Shaping a nanobody against chorismate mutase

A glutamate sits in the middle of a helical patch on chorismate mutase, with a glutamine and a leucine to one side and a tyrosine and a pair of lysines to the other. This patch is the target of a 117-residue nanobody. Nothing here has been made or tested, and all structures and binding effects are predictions.

Target sequence: MSENNTRAPLPCPEMGKIREDIDNLDKDILQLLKKRLNLIEQAALVKPERNQVRDIARIDEVIALIRQEAKIANYPEDMAEAIWKNIIELSINYEYDAYDKKG

Starting nanobody: QVQLQESGGGLVQAGGSLRLSCAASGSTVSSLIMGWYRQAPGKQRELVAVIAELATDYADSVKGRFTISRDNAKNTVYLQMDSLRPEDTAVYYCNAYYSGRLDDEYWGQGTQVTVSS

Predicted starting complex, target first:
Amino acid sequence: MSENNTRAPLPCPEMGKIREDIDNLDKDILQLLKKRLNLIEQAALVKPERNQVRDIARIDEVIALIRQEAKIANYPEDMAEAIWKNIIELSINYEYDAYDKKG
Amino acid sequence: QVQLQESGGGLVQAGGSLRLSCAASGSTVSSLIMGWYRQAPGKQRELVAVIAELATDYADSVKGRFTISRDNAKNTVYLQMDSLRPEDTAVYYCNAYYSGRLDDEYWGQGTQVTVSS
């Protein structure tokens, strides 16, 4: 007798396709985040000083850019900012580790 | 599993040149962050050079004398060592890891470089 794999119940039939499409988009988002992380690591390789890893002026610039791109895309600007603040902080912590690996 | 094989070491007079090779298998060199480390007798292993898709970096002691490069067709990373000095004498190790996997490193067995005065 095969064992059932239980997935979250569908509230209605249309949610089957919607969840499938979200799952596929999440895979694409992860691949883009992976590419972004590779660039963060390469930044760590070339920075001459550890204190350049957290660059406040650059952080402000990135947040401003993302808010403007969100506005152009009709995406909630505060949501985009909150997401990118987390991405940036996680990236900075990773970049410290990558920088310190050099020695 | 990524495997790394160094070659090209040997004995050379000061002022001479050598080219080290690091052939990779089990992955493509374009997917890896790769580098050369060296360890002289009685010293700590130290980074010599590192190469990624866009970035390269060098230890201060070798800048202008050593060049790291990559040949994707041969799946090989090189270290061109010019103007060699006796203090460059060491075992040279090839190192690689995937971006995002900092603690999961691969190492070659090392190749001896000896620079005589």

Residues are numbered sequentially along each chain, not by an antibody scheme, and edits always refer to the binder. In the starting model, the binder's CDR2 loop lies against target Gln42 and Leu45, while CDR3 runs from target Asn38 and the central Glu41 to Tyr94 and Lys101. Each trial is compared with the parent sequence, the best design up to that point.

Would you keep a variant with glutamate 53 to asparagine, leucine 54 to asparagine and aspartate 57 to tyrosine? Prediction: drop it, as binding suffers. In the parent, Glu53 grazes target Asn38 and Gln42, Leu54 packs against Gln42, and Asp57 forms a salt bridge with target Lys102. The variant has no reliable binding pose, so its contacts cannot be read.

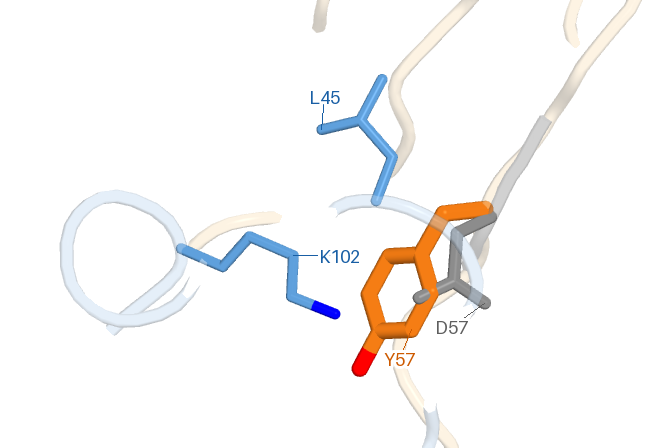
Aspartate 57 to tyrosine, overlaid on the parent's pose near target Leu45 and Lys102, with the old side chain gray, the new one orange and target residues blue. Throughout, dashed lines are the polar contacts of just the one model drawn; the discussion ignores those that don't recur across predictions.

Does leucine 54 to asparagine alone enhance affinity over the parent sequence? Prediction: no, affinity is diminished. Leu54 meets target Gln42 through both side-chain packing and a backbone hydrogen bond, and with asparagine the model finds no convincing pose. Asparagine offers the same backbone, so the likely loss is the shape and nonpolar surface of leucine.

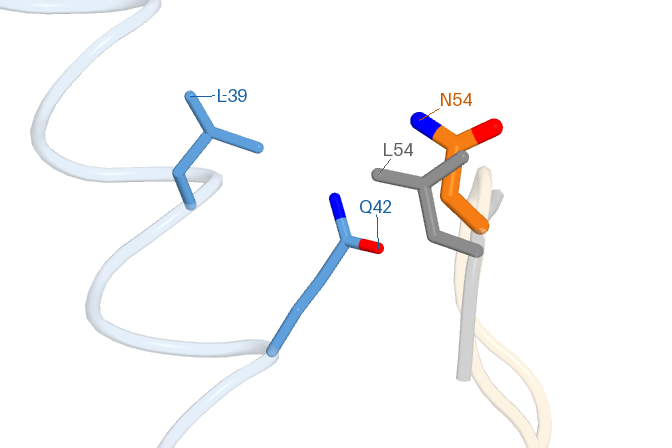
Leucine 54 to asparagine, with target Leu39 and Gln42.

Is binding tighter, looser or the same with glutamate 53 to glutamine, glycine 100 to alanine and arginine 101 to methionine? Prediction: looser. Glu53 and Arg101 only brush the target, but the backbone of Gly100 hydrogen-bonds to target Glu41 and Tyr94. Even a methyl group might disturb that close approach, though the pose is uncertain and no edit is isolated.

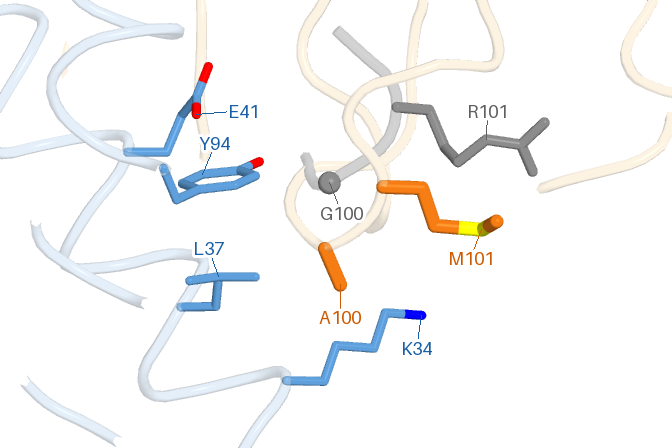
Glycine 100 to alanine and arginine 101 to methionine, with target Leu37, Glu41 and Tyr94.

How do leucine 54 to isoleucine, aspartate 57 to threonine and arginine 101 to tyrosine change binding? Prediction: they erode it. Threonine lacks the charge that pairs with target Lys102, and isoleucine branches closer to the backbone than leucine, which may alter the fit against target Gln42. With no dependable pose, both explanations are tentative.

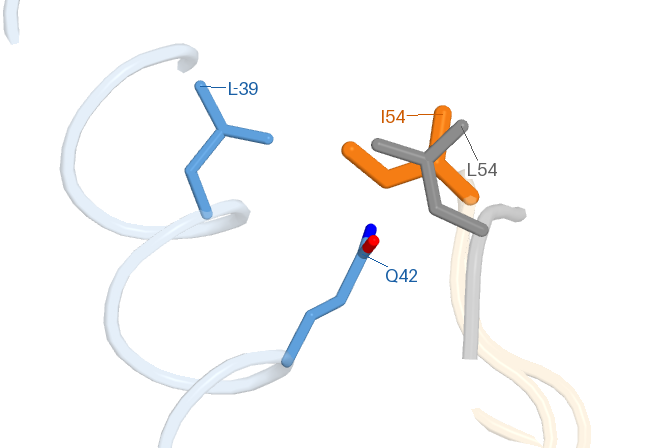
Leucine 54 to isoleucine, with target Leu39 and Gln42.

Is the combination of alanine 52 to leucine, glutamate 53 to tyrosine and serine 99 to aspartate neutral for binding? Prediction: no, it is detrimental. Little Ala52 rests against target Gln42, and Ser99 hydrogen-bonds to target Asn38 and Glu41. The variant fails to settle on the site, perhaps because CDR2 is crowded or because aspartate brings a like charge up to Glu41.

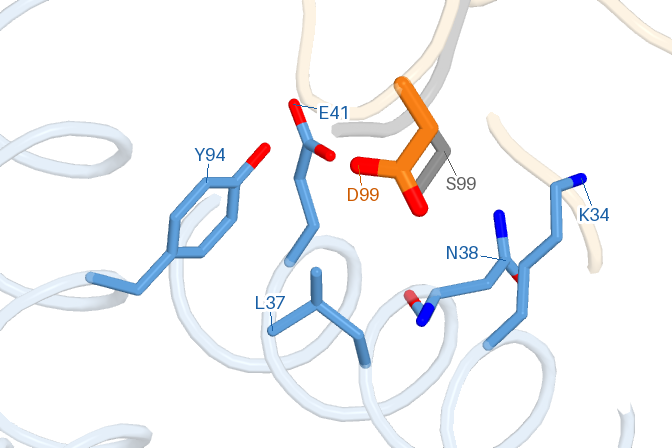
Serine 99 to aspartate, overlaid on the parent's pose near target Asn38 and Glu41.

Do tyrosine 97 to aspartate, leucine 102 to alanine and glutamate 105 to methionine make a better binder than the parent sequence? Prediction: no, a poorer one. All three original side chains pack against target Lys101. Tyr97 also hydrogen-bonds to target Glu41, Leu102 covers target Tyr94, Asp97 and Ala98, and Glu105 pairs with the lysine's charge. No clear pose survives, plausibly because so much packing surface goes along with the salt bridge.

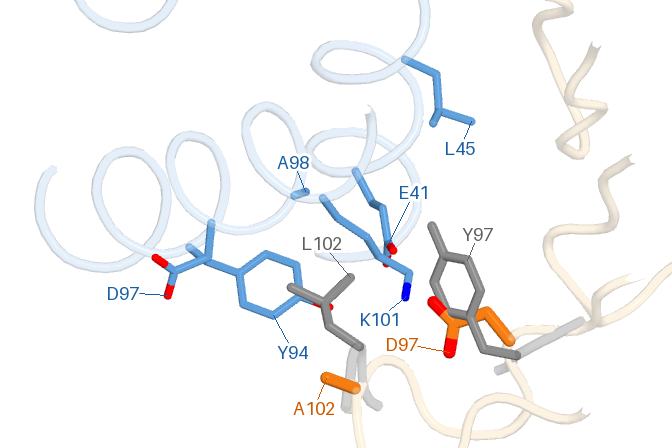
Leucine 102 to alanine and tyrosine 97 to aspartate, overlaid on the parent's pose near target Glu41, Tyr94 and Lys101.

Would you keep threonine 56 to tyrosine, tyrosine 97 to threonine and glycine 100 to phenylalanine? Prediction: drop them, since binding suffers. Thr56 hardly reaches target Val46, so suspicion falls on CDR3. Threonine is probably too short to span target Glu41 and Lys101 as Tyr97 does, and phenylalanine adds a ring where the backbone meets the target. The pose is too uncertain to check either idea.

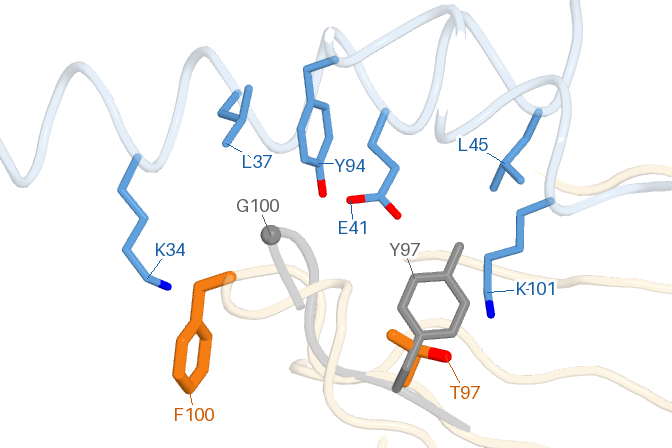
Glycine 100 to phenylalanine and tyrosine 97 to threonine, overlaid on the parent's pose near target Glu41, Tyr94 and Lys101.

Is affinity enhanced by tyrosine 97 to arginine, leucine 102 to glutamine and glutamate 105 to tyrosine? Prediction: no, it is diminished. Arginine could in principle pair with target Glu41, but it also brings positive charge toward target Lys101 just as the lysine loses its acidic partner. Glutamine makes a nonpolar contact polar. No trustworthy pose emerges to separate these effects.

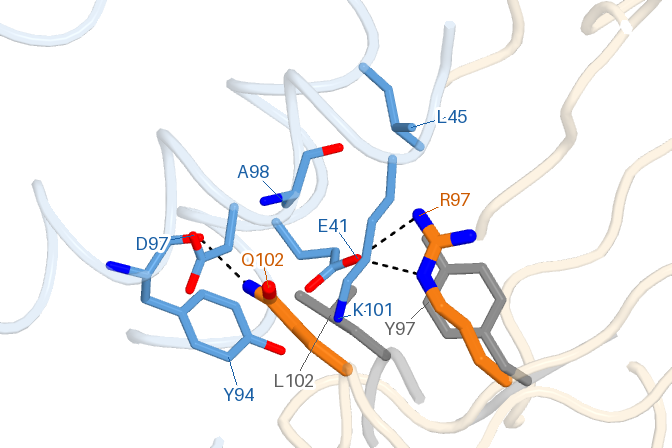
Leucine 102 to glutamine and tyrosine 97 to arginine, with target Glu41, Tyr94 and Lys101.

What is the verdict on isoleucine 33 to threonine, alanine 55 to proline and leucine 102 to isoleucine: tighter, looser or the same? Prediction: looser. Ile33 packs against target Glu41, and the backbone of Ala55 hydrogen-bonds to target Gln42. Proline has no amide hydrogen and restricts the loop, making it one suspect, but the variant gives no reliable pose to confirm this.

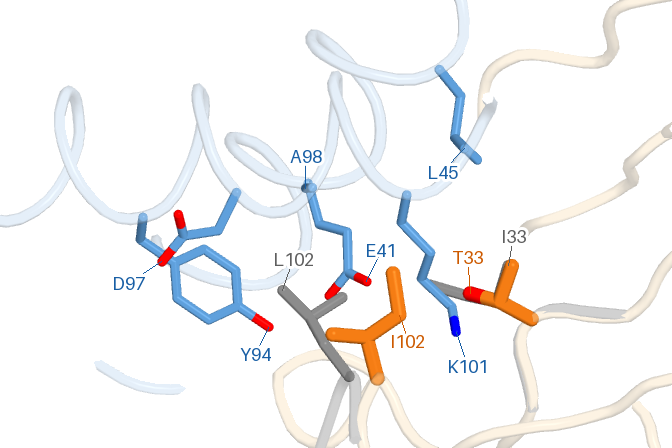
Leucine 102 to isoleucine and isoleucine 33 to threonine, overlaid on the parent's pose near target Glu41, Tyr94 and Lys101.

What do isoleucine 33 to valine, alanine 55 to valine and aspartate 103 to arginine do to binding? Prediction: they boost it, and this variant becomes the parent sequence. Val55 packs against target Gln42, Leu45 and Val46, where alanine offered a backbone hydrogen bond. Arg103 forms a salt bridge with target Asp97, whereas aspartate had no lasting contact. Val33 touches target Glu41 more lightly than isoleucine did. The added packing and charge pairing probably help, though their shares are unknown.

Elsewhere, binder Tyr37 and Asn95 gain hydrogen bonds to target Lys101, and the backbone of binder Arg101 gains one to target Tyr94. Binder Asp57 loses its salt bridge, Tyr97 its hydrogen bond to target Glu41, and Ser99 its packing against target Asn38.

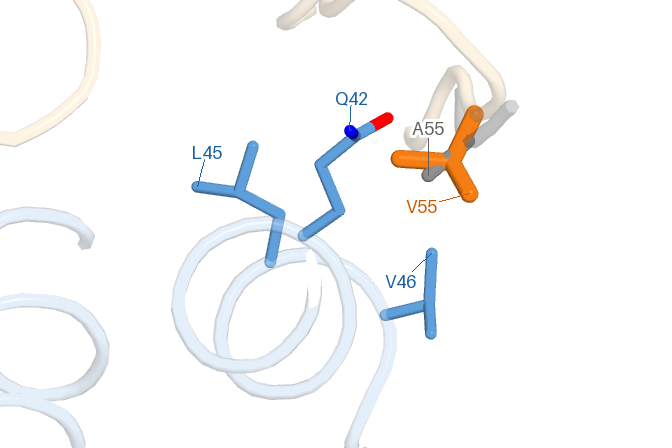
Alanine 55 to valine, with target Gln42, Leu45 and Val46.

Is serine 99 to arginine a neutral change? Prediction: no, it is detrimental. Serine hydrogen-bonds to target Asn38 and Glu41, while arginine only packs against Asn38 and forms no salt bridge with the glutamate. Binder Glu105 picks up packing against target Lys101, but not enough to compensate. The long side chain seems a poor fit for this close spot.

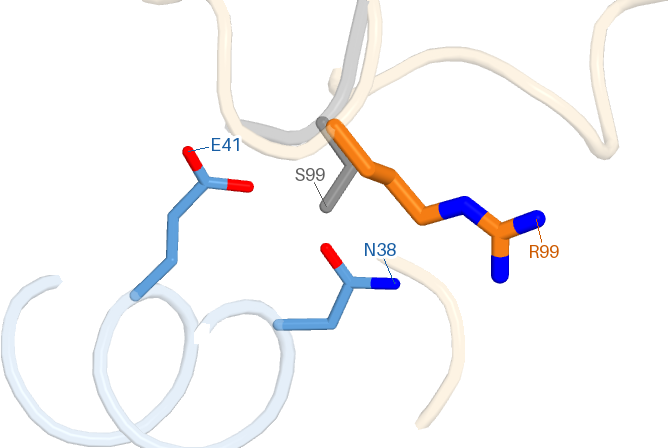
Serine 99 to arginine, with target Asn38 and Glu41.

Do leucine 54 to tyrosine, tyrosine 97 to phenylalanine and serine 99 to arginine give a better binder? Prediction: no, a far poorer one, with no credible pose. Arg99 is already unfavorable alone. The further damage could come from a bulky ring replacing leucine against target Gln42, or from losing the tyrosine hydroxyl near target Glu41.

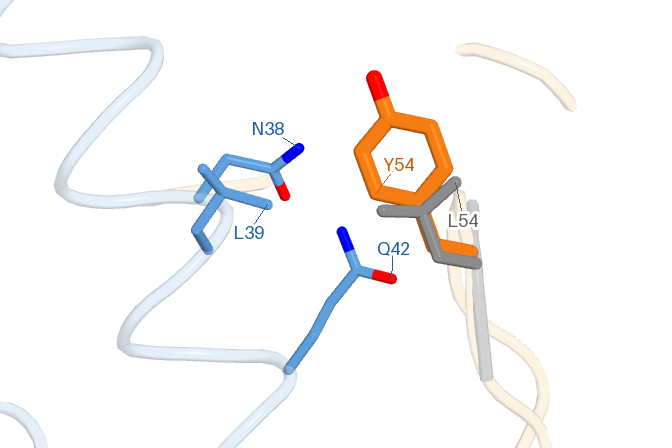
Leucine 54 to tyrosine, with target Asn38, Leu39 and Gln42.

Would you keep or drop leucine 54 to arginine, leucine 102 to phenylalanine and glutamate 105 to isoleucine? Prediction: drop them, as binding suffers badly. The leucines against target Gln42 and Tyr94 both give way to larger residues, and isoleucine cannot form the salt bridge to target Lys101. Any of these could explain why the model no longer places the binder reliably.

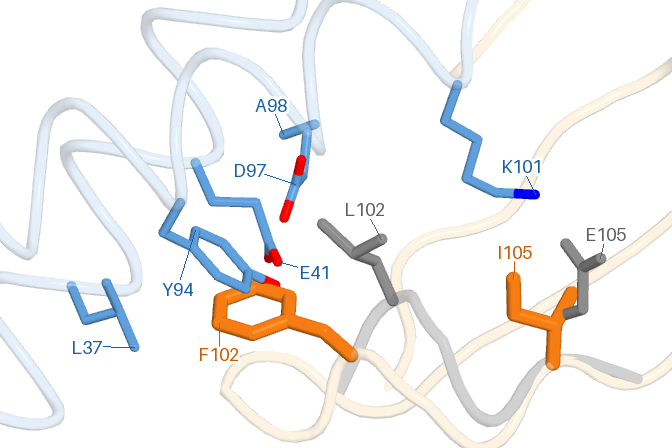
Leucine 102 to phenylalanine and glutamate 105 to isoleucine, overlaid on the parent's pose near target Tyr94, Asp97 and Lys101.

Does serine 31 to aspartate enhance affinity over the parent sequence? Prediction: no, affinity is comparable, and the parent stays. Neither residue at this CDR1 position makes a lasting target contact, so the new charge apparently has nothing to attract or repel.

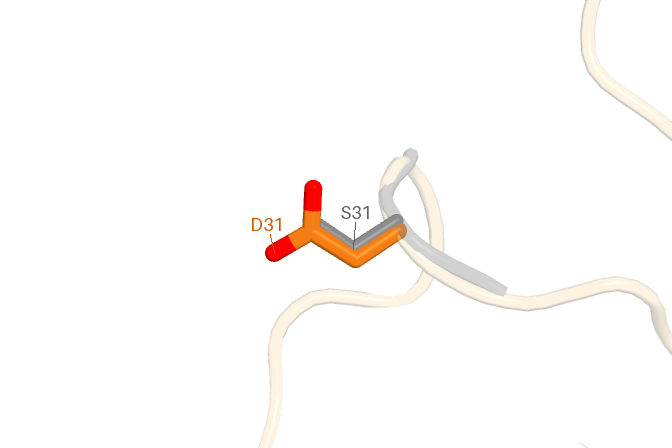
Serine 31 to aspartate, with no target residue close enough to draw.

Tighter, looser or the same with serine 99 to arginine, glycine 100 to aspartate and glutamate 105 to glutamine? Prediction: much looser. Besides the unfavorable Arg99, the variant puts an acid where the glycine backbone bonds to target Glu41 and Tyr94, and removes a charge partner of target Lys101. Repulsion and crowding are plausible, but there is no firm pose to inspect.

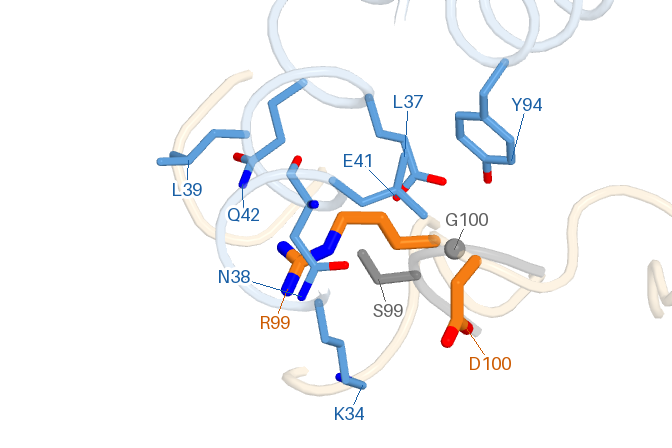
Serine 99 to arginine and glycine 100 to aspartate, overlaid on the parent's pose near target Asn38, Glu41 and Tyr94.

How does binding respond to asparagine 95 to aspartate, serine 99 to proline and leucine 102 to valine? Prediction: it gets a boost, and all three edits carry forward. Asp95 turns a hydrogen bond with target Lys101 into a salt bridge. Pro99 trades serine's hydrogen bonds for packing against target Asn38 and Glu41, suggesting that compact fit matters more here than a hydroxyl. Val102 keeps leucine's packing, also reaches target Lys101, and adds a backbone hydrogen bond to target Tyr94.

Binder Val33 now packs against target Glu41, Tyr37 packs against target Lys101, and Glu53 hydrogen-bonds to target Asn38. The credit belongs to the edits as a group.

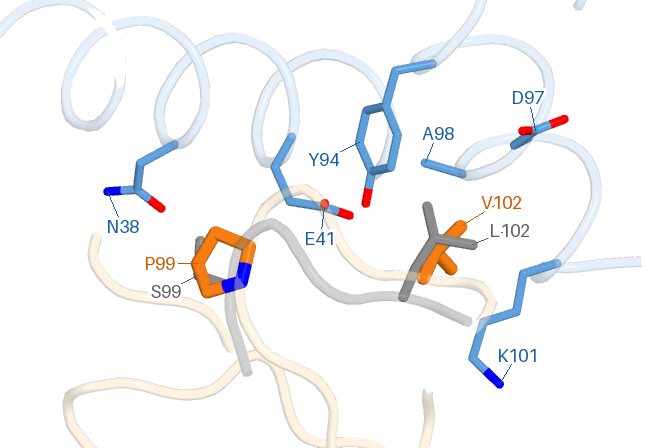
Leucine 102 to valine and serine 99 to proline, with target Asn38, Glu41, Tyr94 and Lys101.

Is aspartate 57 to asparagine neutral as far as binding goes? Prediction: no, it is beneficial, and the edit is kept. Having lost its salt bridge earlier, Asp57 merely grazes target Leu45, while asparagine hydrogen-bonds to that residue's backbone. The likely reason is that an amide can donate a hydrogen to a backbone carbonyl, which a charged carboxylate cannot.

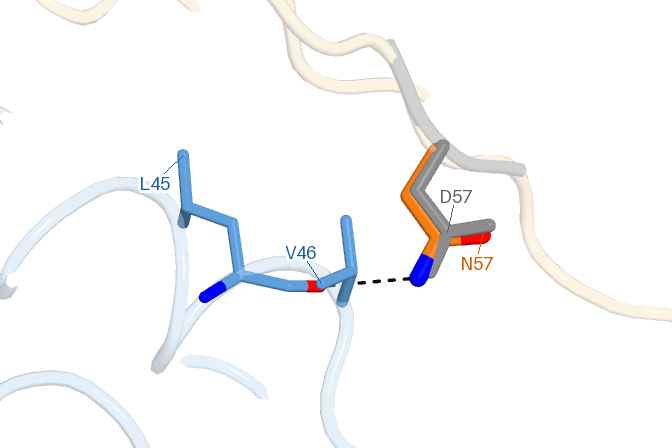
Aspartate 57 to asparagine, with target Leu45 and Val46.

That variant is the best design overall. It is predicted to bind far better than the start, with moderate confidence in the modelled interface. It carries Val33, Val55, Asn57, Asp95, Pro99, Val102 and Arg103.

Final nanobody: QVQLQESGGGLVQAGGSLRLSCAASGSTVSSLVMGWYRQAPGKQRELVAVIAELVTNYADSVKGRFTISRDNAKNTVYLQMDSLRPEDTAVYYCDAYYPGRVRDEYWGQGTQVTVSS

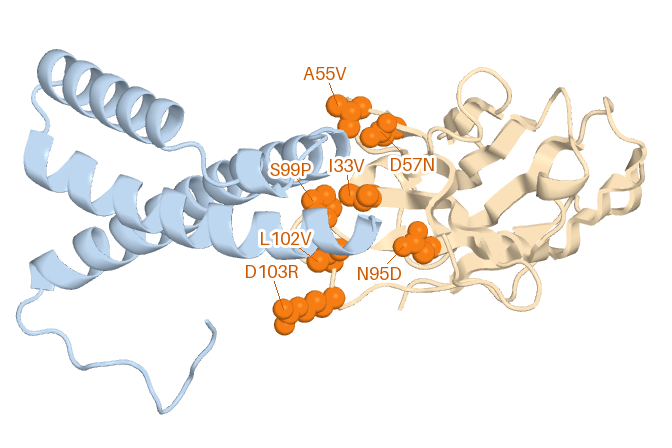
The final complex, with the target pale blue, the binder pale orange and side chains that differ from the start as orange spheres.

On the CDR2 side, the predictions favor binder Leu54 against target Gln42, a small nonpolar Val55 against target Leu45 and Val46, and an amide at binder position 57 for the Leu45 backbone. Around target Glu41, they favor the binder's Tyr97 ring, a compact residue such as proline at 99, and glycine at 100 with its backbone hydrogen bonds. Further along CDR3, they favor binder Val102 over target Tyr94 and Ala98, acids at 95 and 105 for target Lys101, and arginine at 103 for target Asp97.

The clearest things to avoid are asparagine at binder position 54 and arginine at 99, each predicted to weaken binding on its own. Every variant that replaces binder Tyr97, Gly100 or Glu105 also fares worse, though always alongside other edits, so the predictions favor leaving those residues in place.